User: What is the target, and where does the binder sit?

Expert: It is bL17, a protein of the large ribosomal subunit, from candidate phyla bacteria. The site is a mostly helical surface where lysines and arginines surround hydrophobic patches.

User: Here is the target: MRHHNTNKKLSRIKKVRVGLMRSLLVALIERESITTTLTRARVLRPSIEKLVTKARTNDLATRRVILARFGNNNDIVKILFNTIAPRYISRNGGYTRIVKLPQRSSDRAPMAIIKFV

And the starting minibinder, 80 residues long: DEFEEAREELEEEALRKLLALLESYEEARERIRESGSPDVEELLAQAEDDFEEKVFVVMFKYWDAEIDLEIEEAREEENQ

In silico complex, binder last:
Amino acid sequence: MRHHNTNKKLSRIKKVRVGLMRSLLVALIERESITTTLTRARVLRPSIEKLVTKARTNDLATRRVILARFGNNNDIVKILFNTIAPRYISRNGGYTRIVKLPQRSSDRAPMAIIKFV
Amino acid sequence: DEFEEAREELEEEALRKLLALLESYEEARERIRESGSPDVEELLAQAEDDFEEKVFVVMFKYWDAEIDLEIEEAREEENQ
């Protein structure tokens, strides 16, 4: 009983967060440089770098799975596989950097730029 | 099948970690409200920020692991 109610709360958290996670990844892939909170930039960095590493293999299975994860957004997948990943074929990580910015006035959130190097 | 079982175990592990985070967060909120501190609102906001960061860490790790599993499944299908 208690676990059932907790699972409902967790399902809502998961649903909302998956959408935000996808949006952050898409924005970074499209623009190659985004401004967001420092917390979001720090969390986003490992995941975007893992995606780039996966895209370097450039096989059909990997491309198909990632395409489905981005809702069949072919433009994003083309940028990731054809433009971004080839840039880093001879590196092991370190594809992005984070630049700290002043706090946002409205809520004093620490801000940052995360971008491909 | 084996991939479905692995997928379920991965989801269950993620949910267990999120449950632990939610319980810890609710305990921290209760402690803060009972403290009588004049800074209650600020302390609650800090607890929420800490919770959100930890939730994102779990969610991205789960997302990454699920992609790896799906790629492995897709590669096995190509060998069929």
């Amino acid at each position: 009983m208690r676990h059932h109610n907790t699972n409902k709360k967790l399902s809502r958290i998961k649903k909302v967060r998956v959408g935000l996670m996808r949006s952050l990844l898409v924005a970074l892939i499209e623009r190659e440089s985004i401004t967001t909170t420092l917390t979001r930039a720090r969390v986003l960095r490992p995941s975007i770098e893992k995606l780039v590493t996966k895209a370097r293999t450039n096989d059909l299975a990997t491309r198909r799975v990632i395409l489905a994860r981005f809702g069949n957004n072919n433009d994003i997948v083309k940028i990731l596989f054809n433009t971004i990943a080839p840039r880093y074929i001879s590196r092991n990580g370190g594809y992005t950097r984070i630049v700290k910015l002043p706090q946002r006035s409205s809520d004093r959130a620490p801000m940052a730029i995360i971008k491909f190097v | 099948d084996e991939f479905e079982e692995a997928r379920e175990e991965l989801e269950e592990e993620a949910l267990r970690k999120l449950l632990a985070l939610l319980e810890s967060y609710e305990e921290a909120r209760e402690r803060i409200r009972e403290s009588g501190s004049p800074d209650v609102e600020e302390l609650l906001a800090q607890a929420e920020d800490d919770f959100e960061e930890k939730v994102f860490v779990v969610m991205f790790k789960y997302w990454d692991a699920e992609i790896d599993l799906e790629i492995e499944e897709a590669r096995e299908e190509e060998n069929q």

How do they meet?

Expert: All structures and outcomes here are computed, not measured. The binder's first helix lies near target K9 and K14, while its second runs past target R17, M21, K54 and R69. Each trial edits the parent, meaning the best binder so far.

User: Trial 1 makes V to T at position 55 and R to K at position 75. What happens?

Expert: Predicted binding is stronger, and both edits carry forward. Threonine keeps valine's size but adds a hydroxyl, turning simple contact with target R17 into a hydrogen bond. Binder K75 keeps the salt bridge to target D59, trading a hydrogen bond with T62 for contact with A61. Either edit could account for the gain.

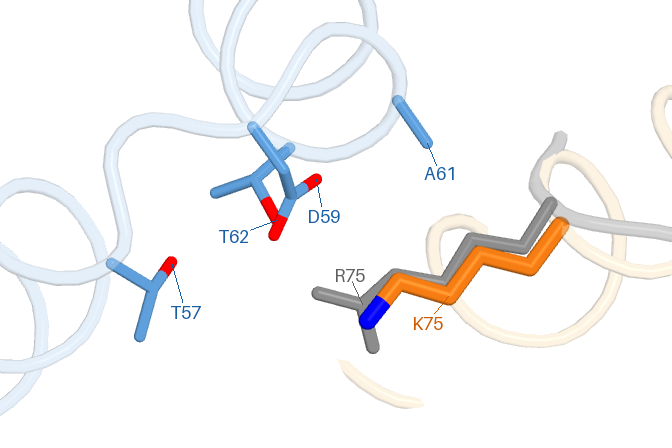
R to K at position 75 near target D59, A61 and T62, with the old side chain gray, the new orange and target residues blue. Here and below, any dashes link polar atoms that lie close in one sampled model; only those that persist from model to model count as bonds in the text.

User: Trial 2: E to Y at position 52 and M to Y at position 59?

Expert: It ranks far worse. Binder Y52 gives up a salt bridge to target R40 to rest against R17 and L20. Binder Y59 keeps methionine's neighbours and adds hydrogen bonds to the target backbone, but binder E11 loses its bridge to target K14. Lost charge pairing or added bulk may outweigh the new contacts.

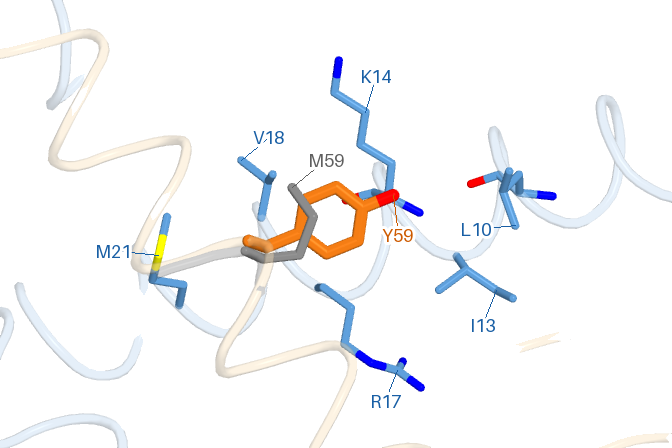
M to Y at position 59 near target L10, K14 and R17.

User: Trial 3: W to E at position 63 and E to K at position 66?

Expert: The pair is predicted to be tolerated, without gain, so the parent stays. Position 63 loses hydrophobic contact with target L25, L51 and F70, but takes over the salt bridge to target R69 that position 66 surrenders, which may compensate.

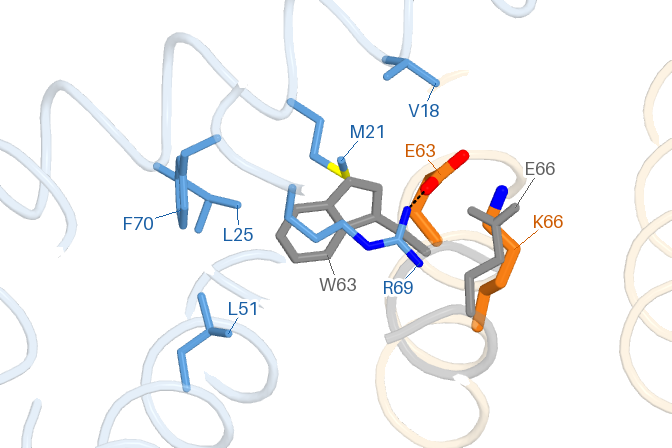
W to E at position 63 and E to K at position 66 near target M21 and R69.

User: What about trial 4, E to Y at position 11 and D to Q at position 64?

Expert: Predicted binding is much weaker. Hydrogen bonds link the new residues to target K14 and S47, but the salt bridges to K14 and K50 disappear. Neutral groups seem poor substitutes near these lysines, though neither edit is tested alone.

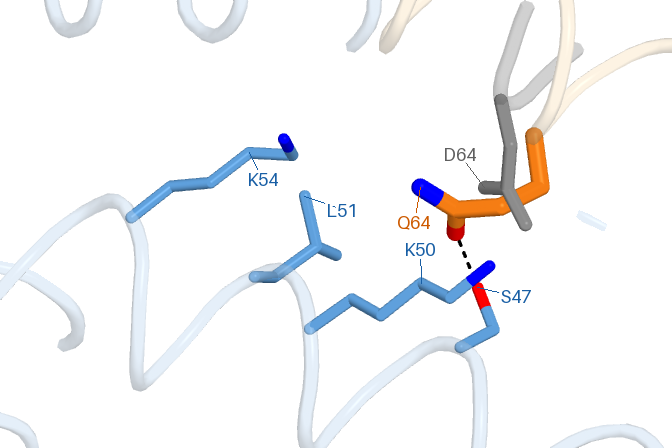
D to Q at position 64 near target S47 and K50.

User: Trial 5: I to M at position 67 and K to R at position 75?

Expert: It ranks level with the parent and is not kept. Methionine adds target L51 to isoleucine's contacts, and arginine restores the hydrogen bond to target T62. Binder W63 meanwhile loses target L51, so the packing may just be redistributed.

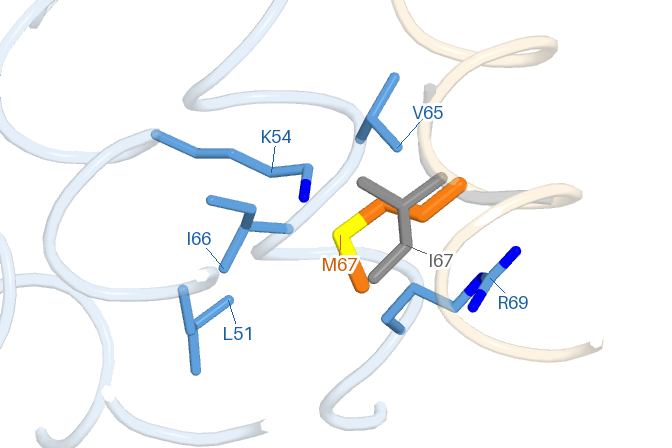
I to M at position 67 near target L51, K54 and R69.

User: Trial 6: F to Q at position 51 and A to I at position 74?

Expert: This comes out behind in the prediction. Phenylalanine lies against target I13, whereas glutamine finds no lasting partner, and binder T55 loses its hydrogen bond to target R17. Isoleucine meets target A61 more fully than alanine, apparently without making up the difference.

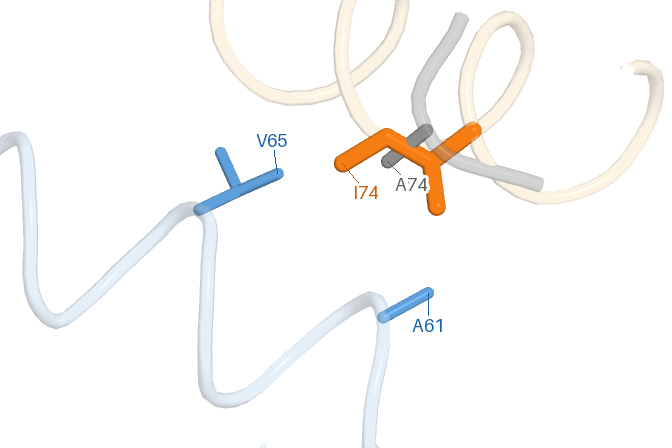
A to I at position 74 near target A61 and V65.

User: And trial 7, M to E at position 59 with K to I at position 75?

Expert: It is predicted to destabilize the complex greatly. Binder E59 touches target R17 and M21, but loses methionine's contact with K14 and forms no salt bridge. Binder I75 cannot pair with target D59. An unpaired charge beside a hydrophobic patch is one plausible cost.

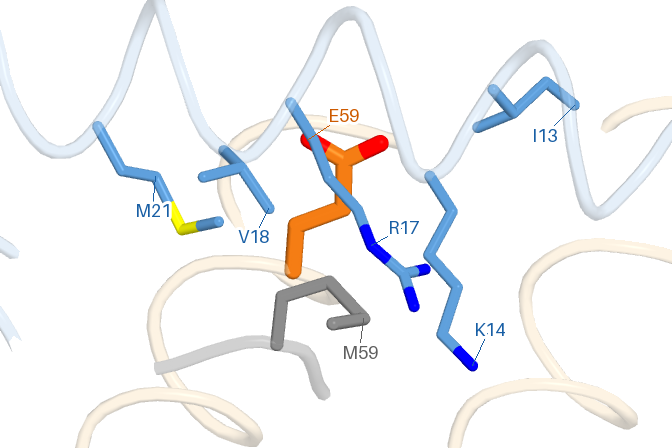
M to E at position 59 near target K14, R17 and M21.

User: Trial 8: I to Y at position 67 and E to I at position 78?

Expert: It falls far behind in the prediction. Tyrosine leaves isoleucine's partner, target K54, for K50, L51, V65 and I66. Binder I78 sits closer against target A61 but removes an acid facing a basic protein. The ring may be too bulky, though the contacts don't clearly explain so large a drop.

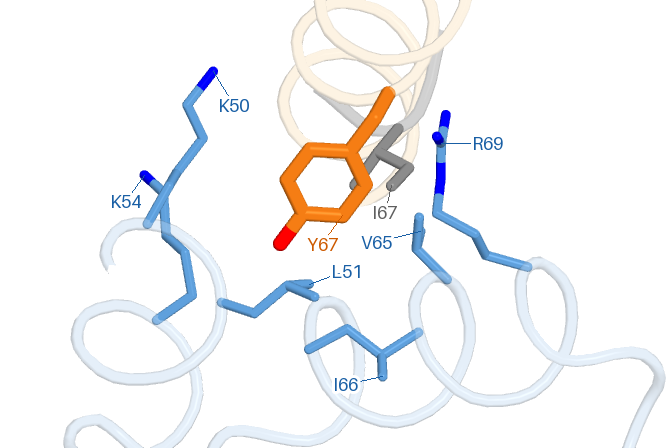
I to Y at position 67 near target K50, L51 and K54.

User: Trial 9: E to W at position 26 and E to N at position 52?

Expert: Predicted binding is weaker. Tryptophan replaces a salt bridge to target K9 with packing, and asparagine swaps the bridge to target R40 for a hydrogen bond to R17. Binder D64 also loses its bridge to target K50. Reduced charge complementarity is a likely cause.

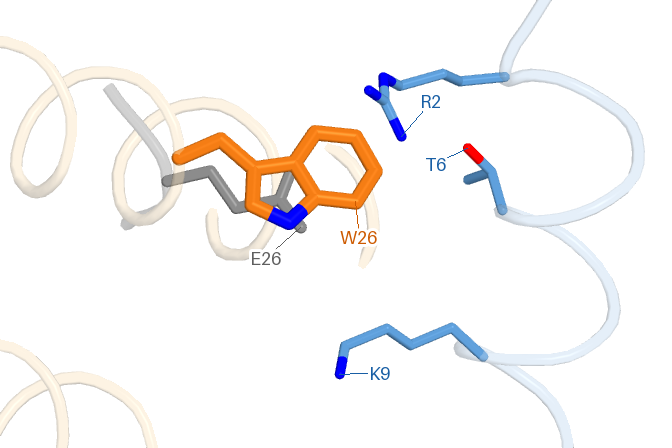
E to W at position 26 near target T6 and K9.

User: How about trial 10, F to V at position 60 and A to E at position 74?

Expert: It ranks better and becomes the parent. The smaller valine keeps target M21 and V43 while letting go of L44 and S47. Where alanine only grazes the target, binder E74 reaches a salt bridge with target R64. That pairing may help, although bridges to target R40 and K50 vanish and valine's share is unknown.

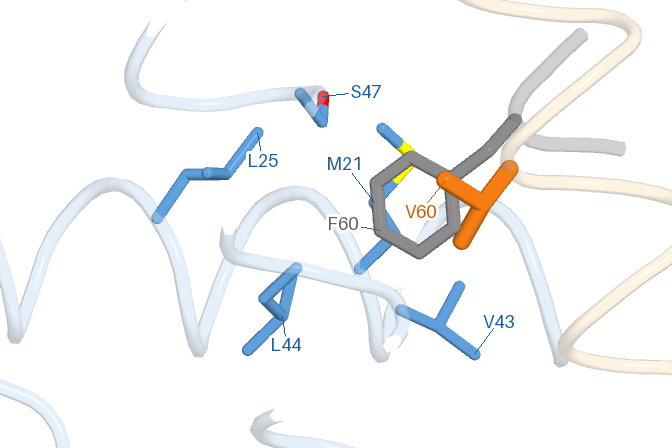
F to V at position 60 near target M21, V43 and L44.

User: Trial 11: E to M at position 53 and K to I at position 75?

Expert: Predicted binding is about unchanged, so neither is kept. Methionine touches target T39 just as glutamate does. Isoleucine drops the bridge to target D59, while binder D64 regains its bridge to target K50. Tolerance of isoleucine here points toward position 59 as the problem in trial 7, although the parents differ.

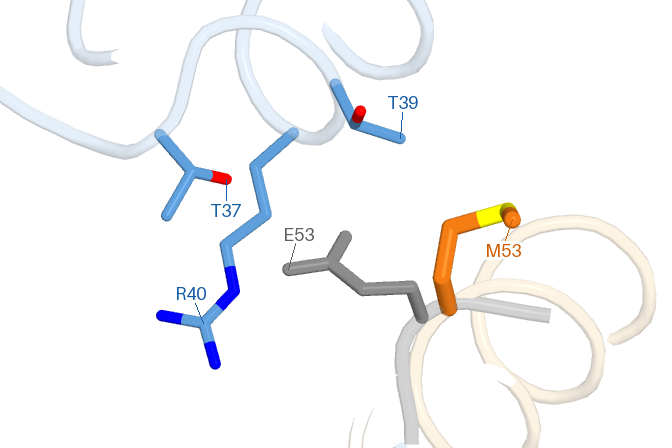
E to M at position 53 near target T39 and R40.

User: Trial 12: L to K at position 18 and E to D at position 53?

Expert: The pair is predicted to be very damaging. Aspartate gains a hydrogen bond to target T37 and a salt bridge to R40. However, lysine largely loses leucine's contact with target I13, and binder E11 and T55 lose their bonds to target K14 and R17. A positive charge may unsettle this basic region.

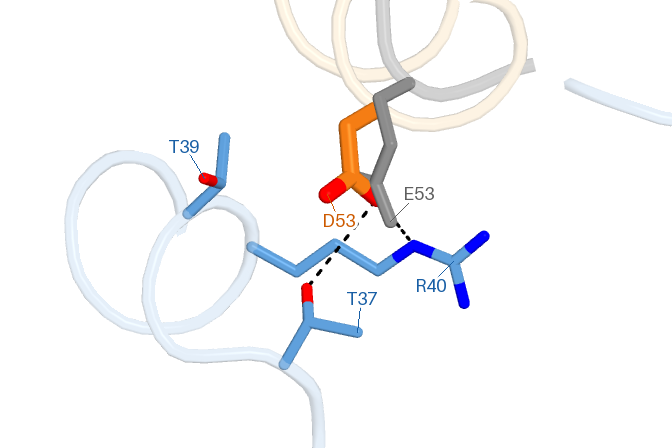
E to D at position 53 near target T37, T39 and R40.

User: Trial 13: E to N at position 53 and E to A at position 70?

Expert: This comes out ahead in the prediction, and both edits carry forward. Asparagine keeps contact with target T39, and alanine keeps target V65 while giving up a salt bridge to R69. Elsewhere, binder W63 gains target R22 and binder D64 pairs with target K50. Alanine's preference for helices might contribute, but the contacts offer no clear explanation.

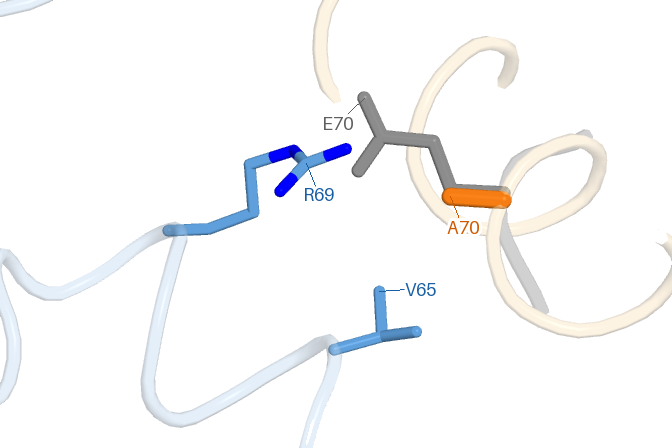
E to A at position 70 near target V65 and R69.

User: Trial 14: I to M at position 67 and A to G at position 70?

Expert: It ranks about the same, and the parent stays. Methionine adds target L51 and I66, while glycine, lacking a side chain, nearly loses target V65. The effects could cancel, or both could be small.

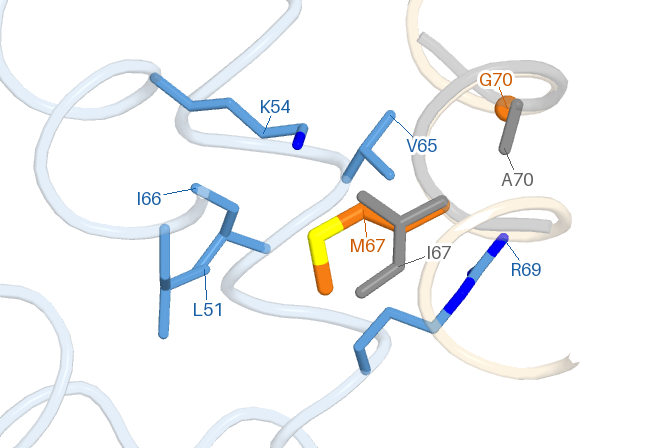
I to M at position 67 and A to G at position 70 near target L51 and V65.

User: And trial 15, E to D at position 52 with W to E at position 63?

Expert: The edits are predicted to be tolerated, with no gain to keep. Aspartate turns contact with target R17 into a salt bridge. Glutamate retains only target V18 and M21 from tryptophan's broad footprint. As in trial 3, the ring seems less essential than its contacts suggest.

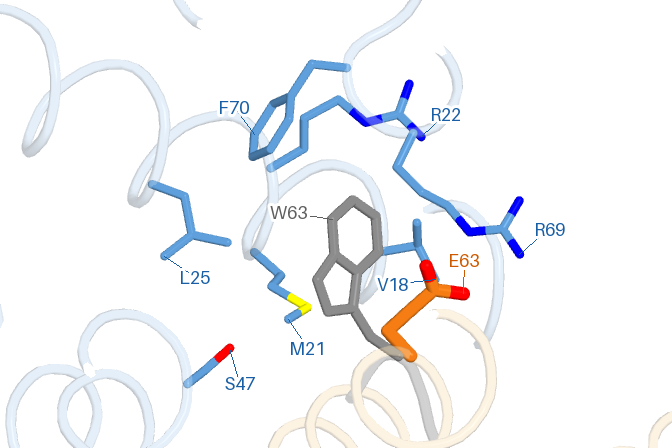
W to E at position 63 near target V18, M21 and R69.

User: Trial 16: L to S at position 15 and A to D at position 70?

Expert: Predicted binding holds steady, leaving the parent in place. Leucine only brushes target L10, whereas serine hydrogen-bonds to target K14. Aspartate restores a salt bridge to target R69, but as trial 13 suggests, position 70 seems not to need one.

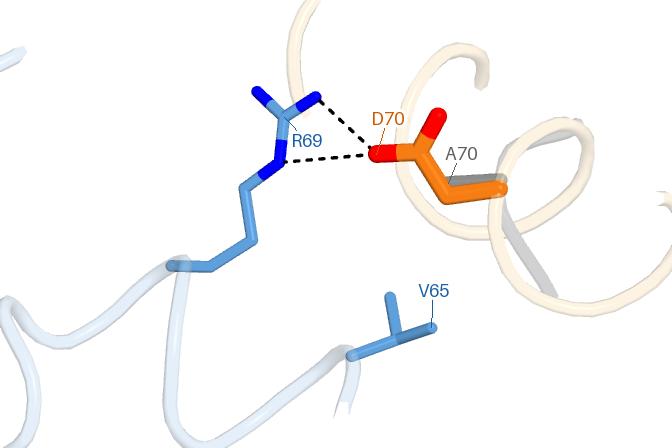
A to D at position 70 near target V65 and R69.

User: Trial 17: L to M at position 15 and L to F at position 22?

Expert: It comes out even in the prediction and is not kept. Both new side chains settle against target L10, but binder E26 loses its salt bridge to target K9, possibly offsetting the extra packing.

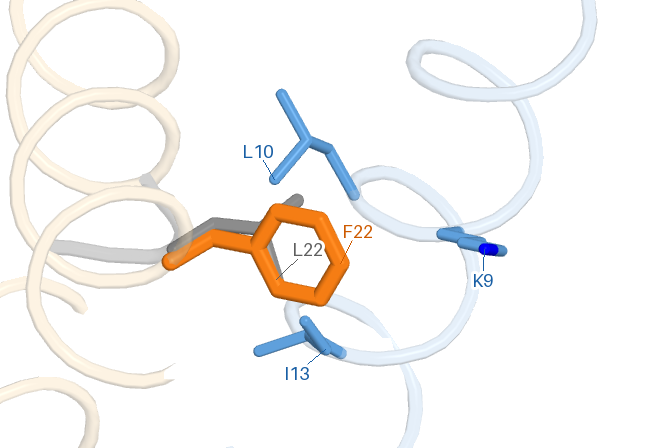
L to F at position 22 near target K9 and L10.

User: Which design is best overall?

Expert: The one from trial 13: DEFEEAREELEEEALRKLLALLESYEEARERIRESGSPDVEELLAQAEDDFENKTFVVMVKYWDAEIDLAIEEEKEEENQ

It carries T55 and K75 from trial 1, V60 and E74 from trial 10, and N53 and A70 from trial 13. It ranks far better than the start, with a confidently predicted interface.

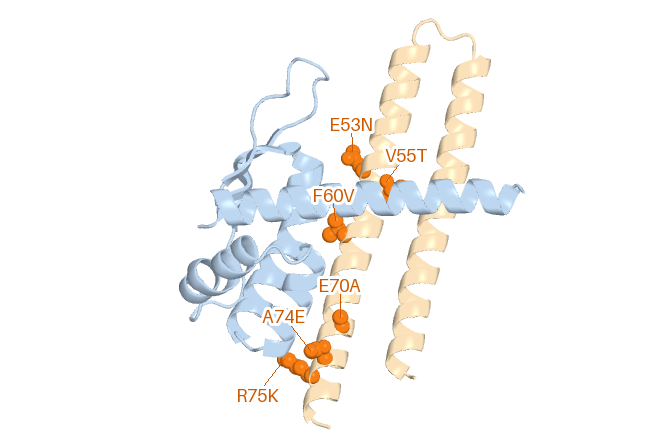
The final complex, with the target pale blue, the binder pale orange and side chains that differ from the start as orange spheres.

User: What does this target want from a binder?

Expert: The predictions favor a hydrophobic helical face edged with acids, though paired edits leave individual roles uncertain. Binder L18 and F51 cover target I13, binder F56 and V60 meet target M21 and V43, and binder M59 lies along target K14 and R17. Binder I67 and I71 rest against target K54, with methionine also tolerated at 67.

Around that face, the favored design has acids at binder positions 11, 26, 64, 68 and 74, pairing with target K14, K9, K50, K54 and R64 respectively, plus a small hydrogen-bonding residue at 55 for target R17. Binder positions 15, 63, 70 and 75 appear more forgiving.

The predictions argue against neutralizing the acids at binder positions 11, 26, 52 and 64, and against lysine at 18, glutamine at 51, tyrosine or glutamate at 59, and tyrosine at 67. They favor matching charge and size over simply adding contacts.